The target is a DUF4224 domain-containing protein from Xanthomonadales.

Target sequence: MSIALTREEIADLTRCKLKAGQCAFLRKNGIRHYVDAHGWPVVTRAAVEGDHDQAQAPMRWKSNKAA

Starting antibody Fv, numbered sequentially along each chain: VH: EVQLLESGGGLVQPGGSLRLSCAASGIDNFYLYWLYWVRQAPGKGLEWIGSIGSWLPGTTYYADSAKGRFTISRDNSKNTLYLQMNSLRAEDTAVYYCARSRGVFSTFIGLWGQGTLVTVSS VL: DIQMTQSPSSLSASVGDRVTITCQASESVSSNRLAWYQQKPGKAPKLLIYRASSLESGVPSRFSGSGSGTDFTLTISSLQPEDFATYYCQQSSYSGNLTYTFGGGTKVEIK

Backbone model:
Amino acid sequence: MSIALTREEIADLTRCKLKAGQCAFLRKNGIRHYVDAHGWPVVTRAAVEGDHDQAQAPMRWKSNKAA
Amino acid sequence: EVQLLESGGGLVQPGGSLRLSCAASGIDNFYLYWLYWVRQAPGKGLEWIGSIGSWLPGTTYYADSAKGRFTISRDNSKNTLYLQMNSLRAEDTAVYYCARSRGVFSTFIGLWGQGTLVTVSS
Amino acid sequence: DIQMTQSPSSLSASVGDRVTITCQASESVSSNRLAWYQQKPGKAPKLLIYRASSLESGVPSRFSGSGSGTDFTLTISSLQPEDFATYYCQQSSYSGNLTYTFGGGTKVEIK
Repeated sequence: MSIALTREEIADLTRCKLKAGQCAFLRKNGIRHYVDAHGWPVVTRAAVEGDHDQAQAPMRWKSNKAA
Repeated sequence: EVQLLESGGGLVQPGGSLRLSCAASGIDNFYLYWLYWVRQAPGKGLEWIGSIGSWLPGTTYYADSAKGRFTISRDNSKNTLYLQMNSLRAEDTAVYYCARSRGVFSTFIGLWGQGTLVTVSS
Repeated sequence: DIQMTQSPSSLSASVGDRVTITCQASESVSSNRLAWYQQKPGKAPKLLIYRASSLESGVPSRFSGSGSGTDFTLTISSLQPEDFATYYCQQSSYSGNLTYTFGGGTKVEIK
């Protein structure tokens, strides 16, 4: 499985189809995410699998951009 | 007010079964929280029984003492967590707490119910 | 499975005392996975500290946590009458399975 959620998974998670609504939902609920060059959220599986409170060492997030 | 309320406890004979429920109120987006069952035998410490994960993938995890006998499930449409206990033994006598993660997608146990007593005795 | 051993099992202290409770793991534990709980008689547990040293919202600042590896400490800087309770450390691990282990508890009695 990919390290990041698919666009379909993010839409299901946030119950929003558009990037503005998705990002607003993620910020409101404190869900860790990144924003790509086109304004779409990127959410890792670790962020939704219970790693949210961990002080993550900067993982090997090696400039691999979502999409 | 955010609350967890356990129900379904009581007296049951060894070998019997019991289903506990935990009703959550005042929680927005219940599906985003991890949920837990933790028990405490009289005069003893806390023992984690199992967990059920949030929205994706909703995986269940069990302590060795519960595997094969207890089943955790949730109904997000009813904001309810369940514990099905089968093949009960005297050592299962305890107060059973339900609990919710401290935050969305957190795996730290934060909010606790008041508990329901299960007594397994002839 | 990782075992968590708390010391002491009980203690008596006076209001205003500094209280230290320790928790030792049978193998190294990520401090990112370590928590402390307070349980007053007849009540459900309450989260005090998560990630070994982070104070949960609403918890008085006299509570603090520290430690790493196998050794963790909960400190109450100035014991108050409402701190009469049993305290539990708790770790969780992701080693192929997410499991939770509580320490045996430390009962704090007020002299």

All structures and binding outcomes here are computed predictions, not measurements.

## Step 1: VH 29 and VL 50

What happens with N to F at position 29 of VH, in CDR-H1, and Y to R at position 50 of the VL framework?

Result: The pair is computed to be unfavorable, and the starting design remains the incumbent. VH N29 lies against target F25 and hydrogen bonds to target N29, while VL Y50 only grazes target D53. Phenylalanine cannot make that hydrogen bond, but the variant has no reliable pose, and neither edit can be blamed alone.

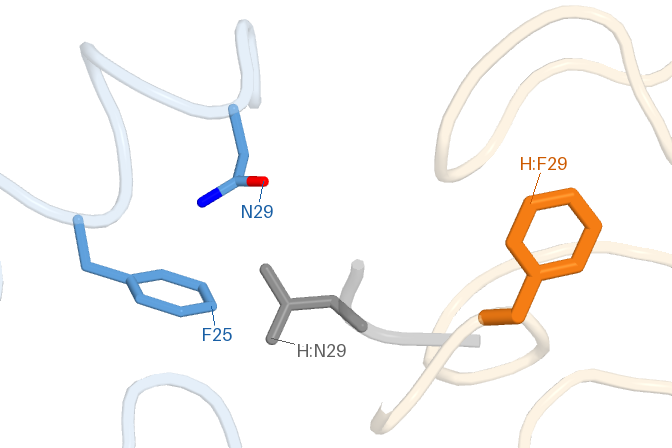
N to F at VH position 29, overlaid on the earlier pose near target F25 and N29, with the old side chain gray, the new one orange and target residues blue. The close-ups each come from a single predicted structure, whose polar contacts are dashed; the text goes by what most predictions agree on, which may be fewer bonds.

## Step 2: VL 32 and 33

How does CDR-L1 take N to K at position 32 and R to N at position 33?

Result: The change is computed to be neutral, so the incumbent stays. The old residues sat by target Q54. In a shifted pose, VL K32 rests on target D53, and VL N33 meets target H52 and hydrogen bonds to the D53 backbone. VL S30 also engages D53, but VH R102, S106 and F108 lose their contacts with it. Gains and losses appear to cancel.

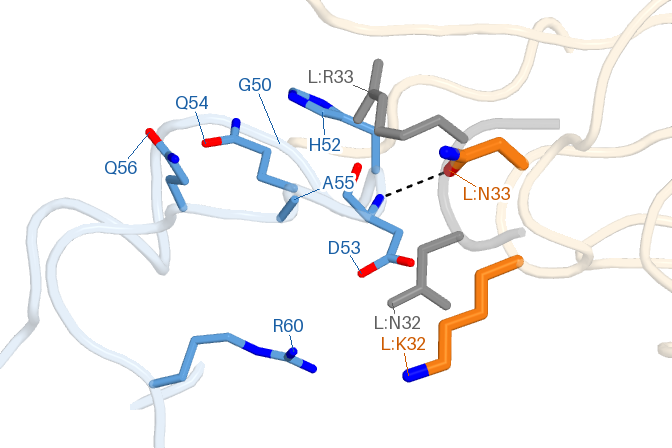
N to K at VL position 32 and R to N at VL position 33, near target H52, D53 and Q54.

## Step 3: VH 34 and 104

What about W to R at position 34 in CDR-H1, with V to S at position 104 in CDR-H3?

Result: These edits are computed to be favorable, and both enter the incumbent. VH W34 had no steady contact, whereas arginine reaches the backbone of target V48 and E49 with hydrogen bonds. VH S104 keeps valine's contact with target I31 and adds a hydrogen bond to the target N29 backbone. VH L32 also settles against target N29 and I31. Supplying donors to exposed backbone plausibly helps, though the credit cannot be divided.

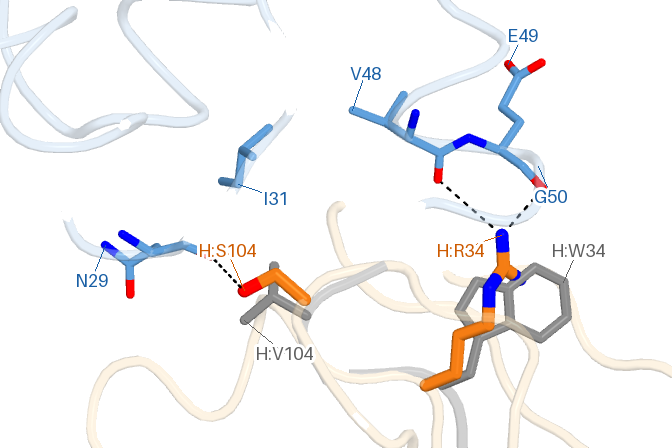
W to R at VH position 34 and V to S at VH position 104, with target N29, I31, V48 and E49.

## Step 4: VH 105

How does CDR-H3 respond to F to N at position 105?

Result: This edit is computed to be strongly unfavorable and is dropped. VH F105 nestles among target L13, I31, V48 and H52, a largely hydrophobic patch. With asparagine, no dependable pose emerges, probably because a small polar amide cannot stand in for the ring.

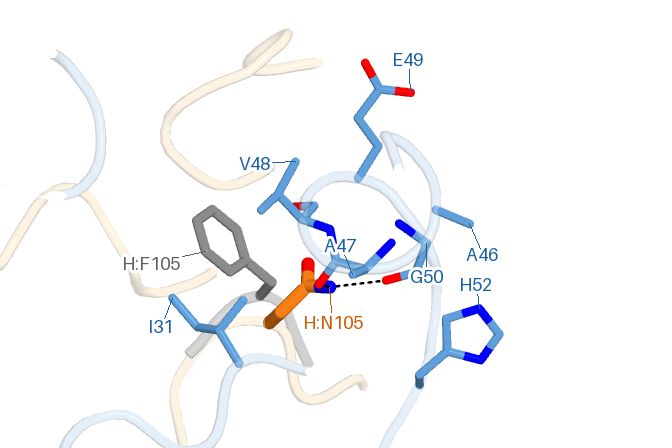
F to N at VH position 105, near target I31, V48 and H52.

## Step 5: VH 57

What does P to M at position 57 do in CDR-H2?

Result: Methionine is computed to be favorable and joins the incumbent. Proline made no lasting contact, but the longer, flexible side chain lies against target E49. The pose shifts, costing VH R34 its bond to target V48 and VH F105 its contact with target H52. The added reach may outweigh these losses, and removing proline may also free the loop.

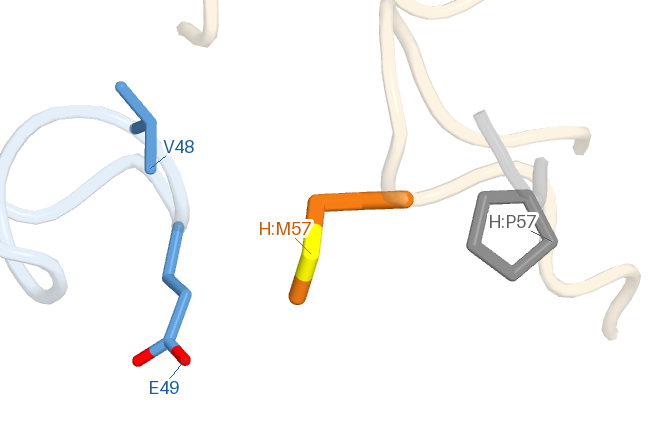
P to M at VH position 57 near target V48 and E49, with the old binder overlaid on the new pose.

## Step 6: VH 29

What follows from N to D at position 29 of VH?

Result: The swap is computed to be unfavorable, leaving the incumbent in place. Aspartate still touches target F25 but loses the hydrogen bond to target N29, and a new contact between VL R51 and target A55 does not compensate. The two side chains have similar shapes, so the neutral amide, which can donate a hydrogen bond, seems to matter.

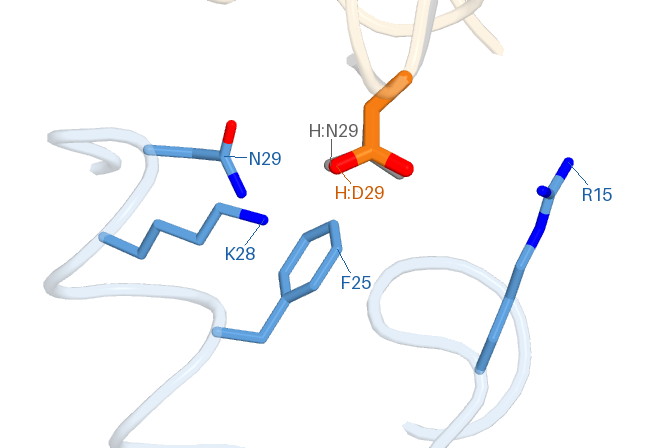
N to D at VH position 29, beside target F25 and N29.

## Step 7: VH 56, 58 and 107, and VL 94

VH takes L to I at position 56, G to D at position 58 and T to L at position 107, while VL takes Y to S at position 94. How does the set fare?

Result: Together they are computed to be favorable, and all pass into the incumbent. In CDR-H3, VH L107 rests on target G50, which threonine only brushed. In CDR-H2, VH I56 skims target E9 and D12, and VH M57 loses target E49. VH D58 and VL S94, like their predecessors, make no steady contact. Leucine covering the exposed backbone of a glycine is a plausible gain, but it is not tested alone.

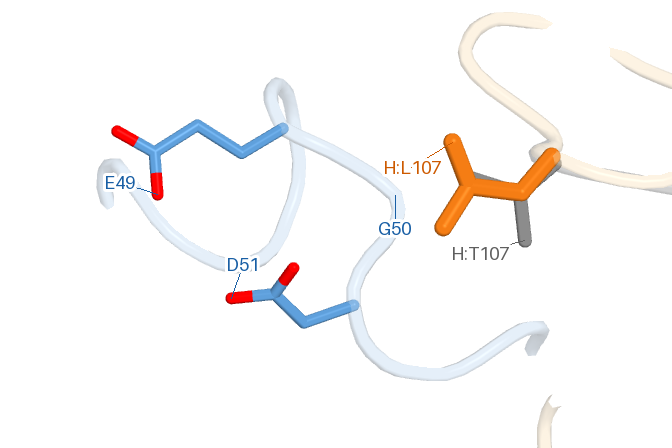
T to L at VH position 107, near target E49, G50 and D51.

## Step 8: VH 105

What is the effect of F to Y at position 105 of VH?

Result: Tyrosine is computed to be strongly unfavorable, so phenylalanine stays. The ring's fit against target L13, I31 and V48 gives way to an uncertain pose. The only addition is a hydroxyl, which suggests that this patch has no room or no partner for a polar tip.

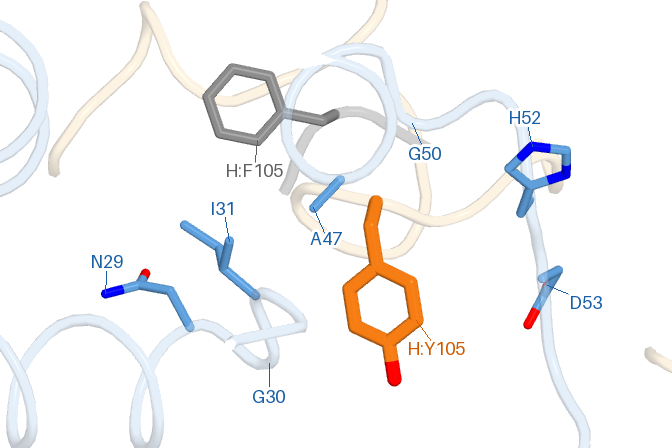
F to Y at VH position 105, near target I31, A47 and G50.

## Step 9: VL 51

How does R to Y at position 51 play out in CDR-L2?

Result: It is computed to be neutral and is not kept. Arginine's hydrogen bond to the target D53 backbone is traded for ring packing on target D53 and Q54, while VH F108 loses touch with D53. This target loop seems to accept either kind of contact.

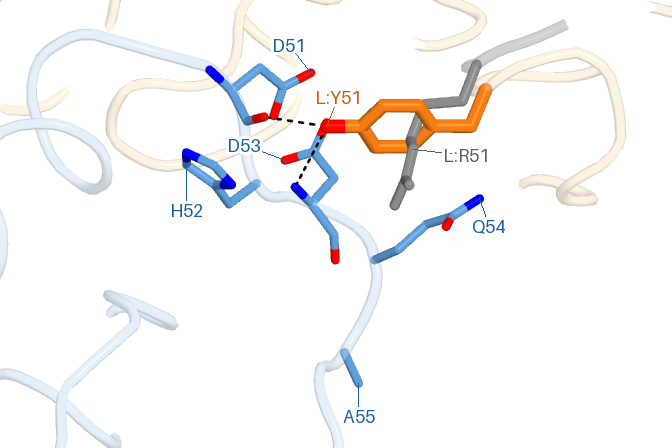
R to Y at VL position 51, beside target D53 and Q54.

## Step 10: VH 28, 34, 105 and 106

What comes of D to T at position 28, R to G at position 34, F to W at position 105 and S to P at position 106, all in VH?

Result: The combination is computed to be strongly unfavorable and is discarded. No trustworthy pose remains. VH D28 hardly met target K28, but glycine cannot replace the bond from VH R34 to the target E49 backbone, nor proline the bond from VH S106 to target D53. Tryptophan may also overfill the hydrophobic patch. Any of these could contribute.

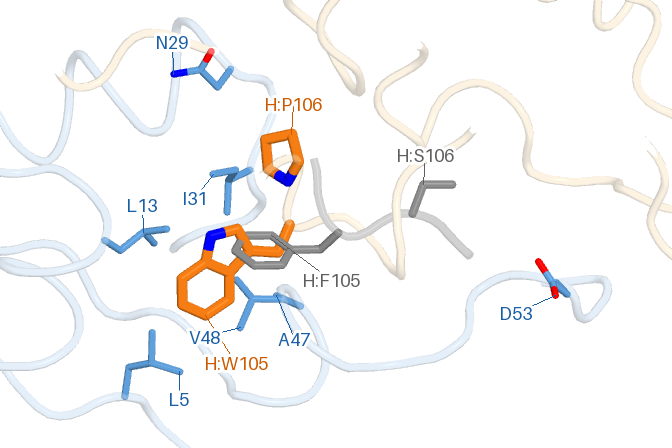
F to W at VH position 105 and S to P at VH position 106, with target L13, I31, V48 and D53.

## Step 11: VH 105 and 107

What if CDR-H3 takes F to V at position 105 and L to M at position 107?

Result: The outcome is computed to be strongly unfavorable, and the incumbent holds. VH M107 covers target G50 as leucine did, but VH V105 keeps only target V48, giving up L13 and I31. VH S104 loses target I31 too, and new packing by VH Y31, W55 and M57 does not make up the difference. Valine is hydrophobic but probably too short to span the patch.

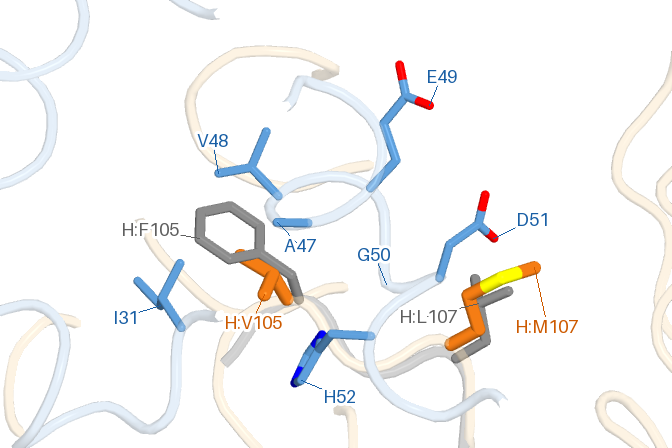
F to V at VH position 105 and L to M at VH position 107, near target I31, V48 and G50.

## Step 12: VH 31 and 105

How does VH fare with Y to E at position 31 and F to Y at position 105?

Result: This pairing is computed to be strongly unfavorable and is set aside. In CDR-H1, VH Y31 hydrogen bonds to the target L13 backbone and leans on target R15, but the variant cannot be placed with confidence. Tyrosine at VH 105 already brings a large predicted loss alone, so little is learned about the glutamate.

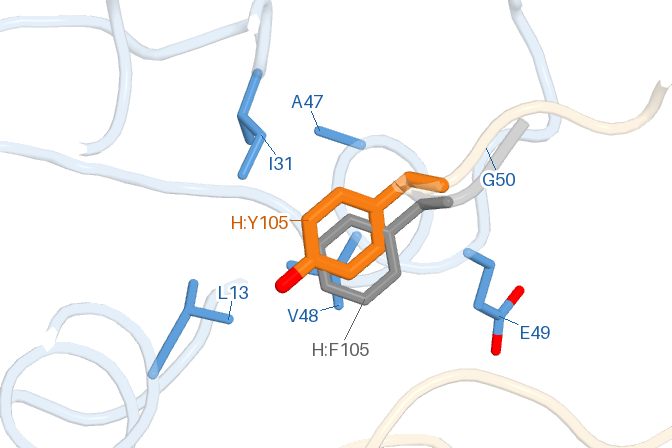
F to Y at VH position 105, near target L13, I31 and V48.

## Step 13: VH 108

What does F to Y at position 108 do in CDR-H3?

Result: Here tyrosine is computed to be neutral, and the incumbent is unchanged. Either ring lies against target D53. The hydroxyl is presumably easier to accommodate beside this polar loop than in the patch around VH 105.

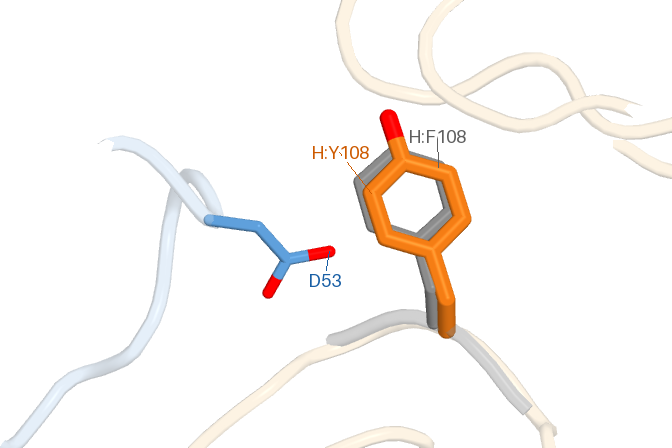
F to Y at VH position 108, beside target D53.

## Step 14: VH 55 and 105

What follows from W to F at position 55 in CDR-H2 and F to G at position 105 in CDR-H3?

Result: The two are computed to be strongly unfavorable, and neither is kept. VH W55 spans target L5, E9, L13 and V48 and hydrogen bonds to target D12. Phenylalanine, lacking the indole NH, only touches D12 and L13. VH G105 forms a backbone hydrogen bond with target V48 but has no side chain to cover the patch. The pose shifts, and VH S104 and VL R51 lose their backbone bonds to the target. Reduced hydrophobic coverage is a likely cause.

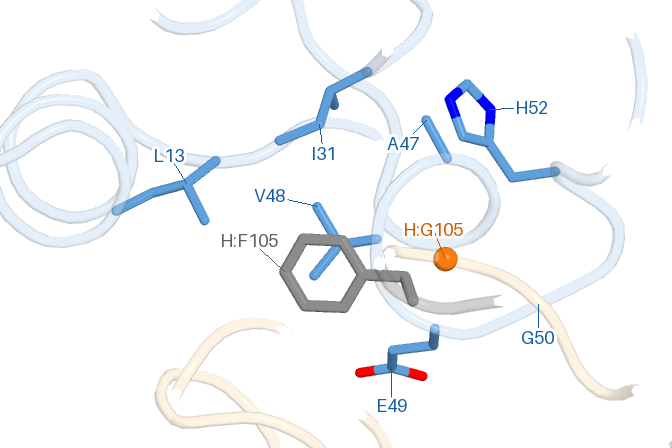
F to G at VH position 105, near target L13, I31 and V48.

## Step 15: VH 31, 104 and 108, and VL 51

VH takes Y to F at position 31, S to L at position 104 and F to Y at position 108, while VL takes R to G at position 51. What is the net effect?

Result: The set is computed to be strongly unfavorable and is dropped. VH F31 still meets target R15, and VH L104 target I31, but without hydroxyls they lose their bonds to the backbone of target L13 and N29, respectively. VH Y108 and VL G51 make no steady contact. As the pose shifts, VH L32 trades target N29 and I31 for L13. The lost hydrogen bonds may add up, though no edit's share is clear.

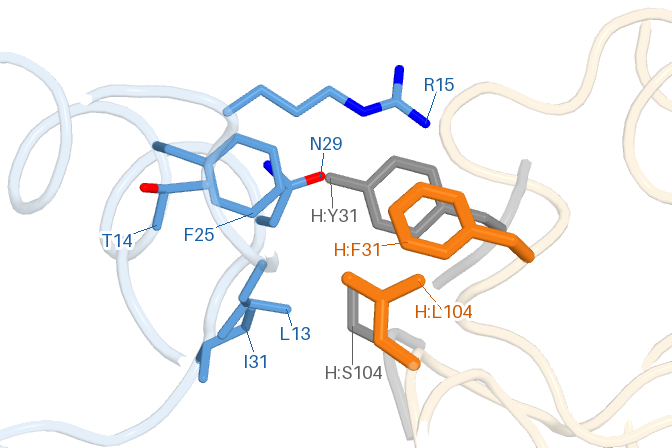
Y to F at VH position 31 and S to L at VH position 104, with target L13, R15, N29 and I31.

## Step 16: VH 32

How does CDR-H1 take L to D at position 32?

Result: Aspartate is computed to be strongly unfavorable, so leucine stays. VH L32 fits against target F25, N29 and I31, and the variant has no reliable pose. Burying a charge against this mostly nonpolar surface is probably costly.

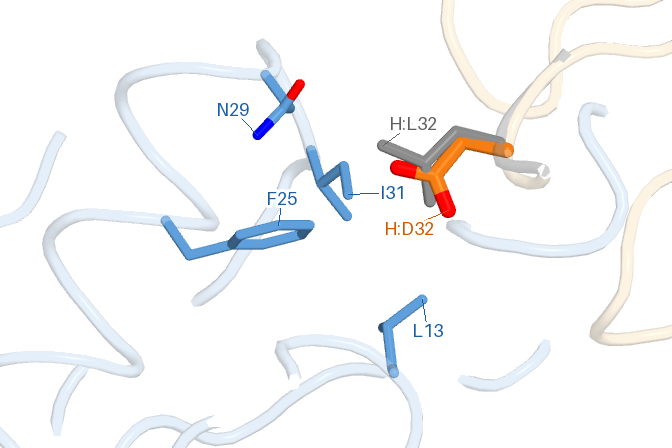
L to D at VH position 32, overlaid on the earlier pose near target F25, N29 and I31.

## What the predictions favor

The best design is the incumbent from step 7, which also carries the edits of steps 3 and 5. It is computed to be far more favorable than the start, with a confidently modelled interface.

Final sequence: VH: EVQLLESGGGLVQPGGSLRLSCAASGIDNFYLYRLYWVRQAPGKGLEWIGSIGSWIMDTTYYADSAKGRFTISRDNSKNTLYLQMNSLRAEDTAVYYCARSRGSFSLFIGLWGQGTLVTVSS VL: DIQMTQSPSSLSASVGDRVTITCQASESVSSNRLAWYQQKPGKAPKLLIYRASSLESGVPSRFSGSGSGTDFTLTISSLQPEDFATYYCQQSSSSGNLTYTFGGGTKVEIK

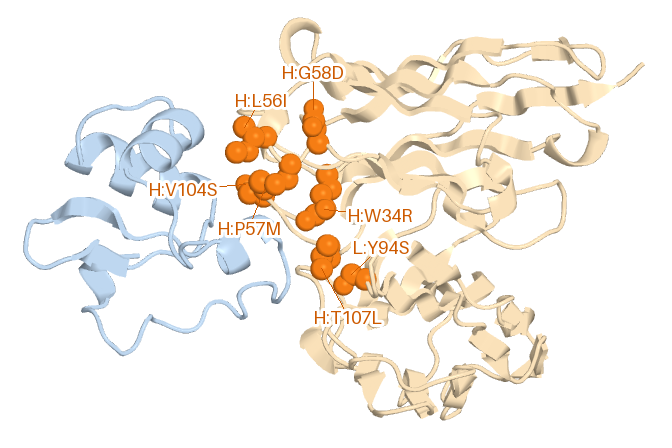
The final complex, with the target pale blue, the binder pale orange and side chains that differ from the start as orange spheres.

The predictions favor a hydrophobic center, with VH F105 on target L13, I31 and V48, and VH L32 on target F25, N29 and I31. Beside them, VH W55 covers target L5, L13 and V48 and bonds to D12, though it is never changed alone. VH M57 and L107 extend the nonpolar cover to target V48 and G50.

Around that center, the favored design places hydrogen bond donors: VH N29 for target N29, and VH Y31, R34 and S104 for the backbone of target L13, E49 and N29, respectively. The target loop around D53 appears more forgiving, accepting arginine or tyrosine at VL 51 and phenylalanine or tyrosine at VH 108.

The predictions argue against aspartate at VH 29 or 32 and against removing several backbone hydrogen bonds at once. Above all, they favor keeping phenylalanine at VH 105, since every variant that replaces it, alone or with other edits, is computed to be strongly unfavorable.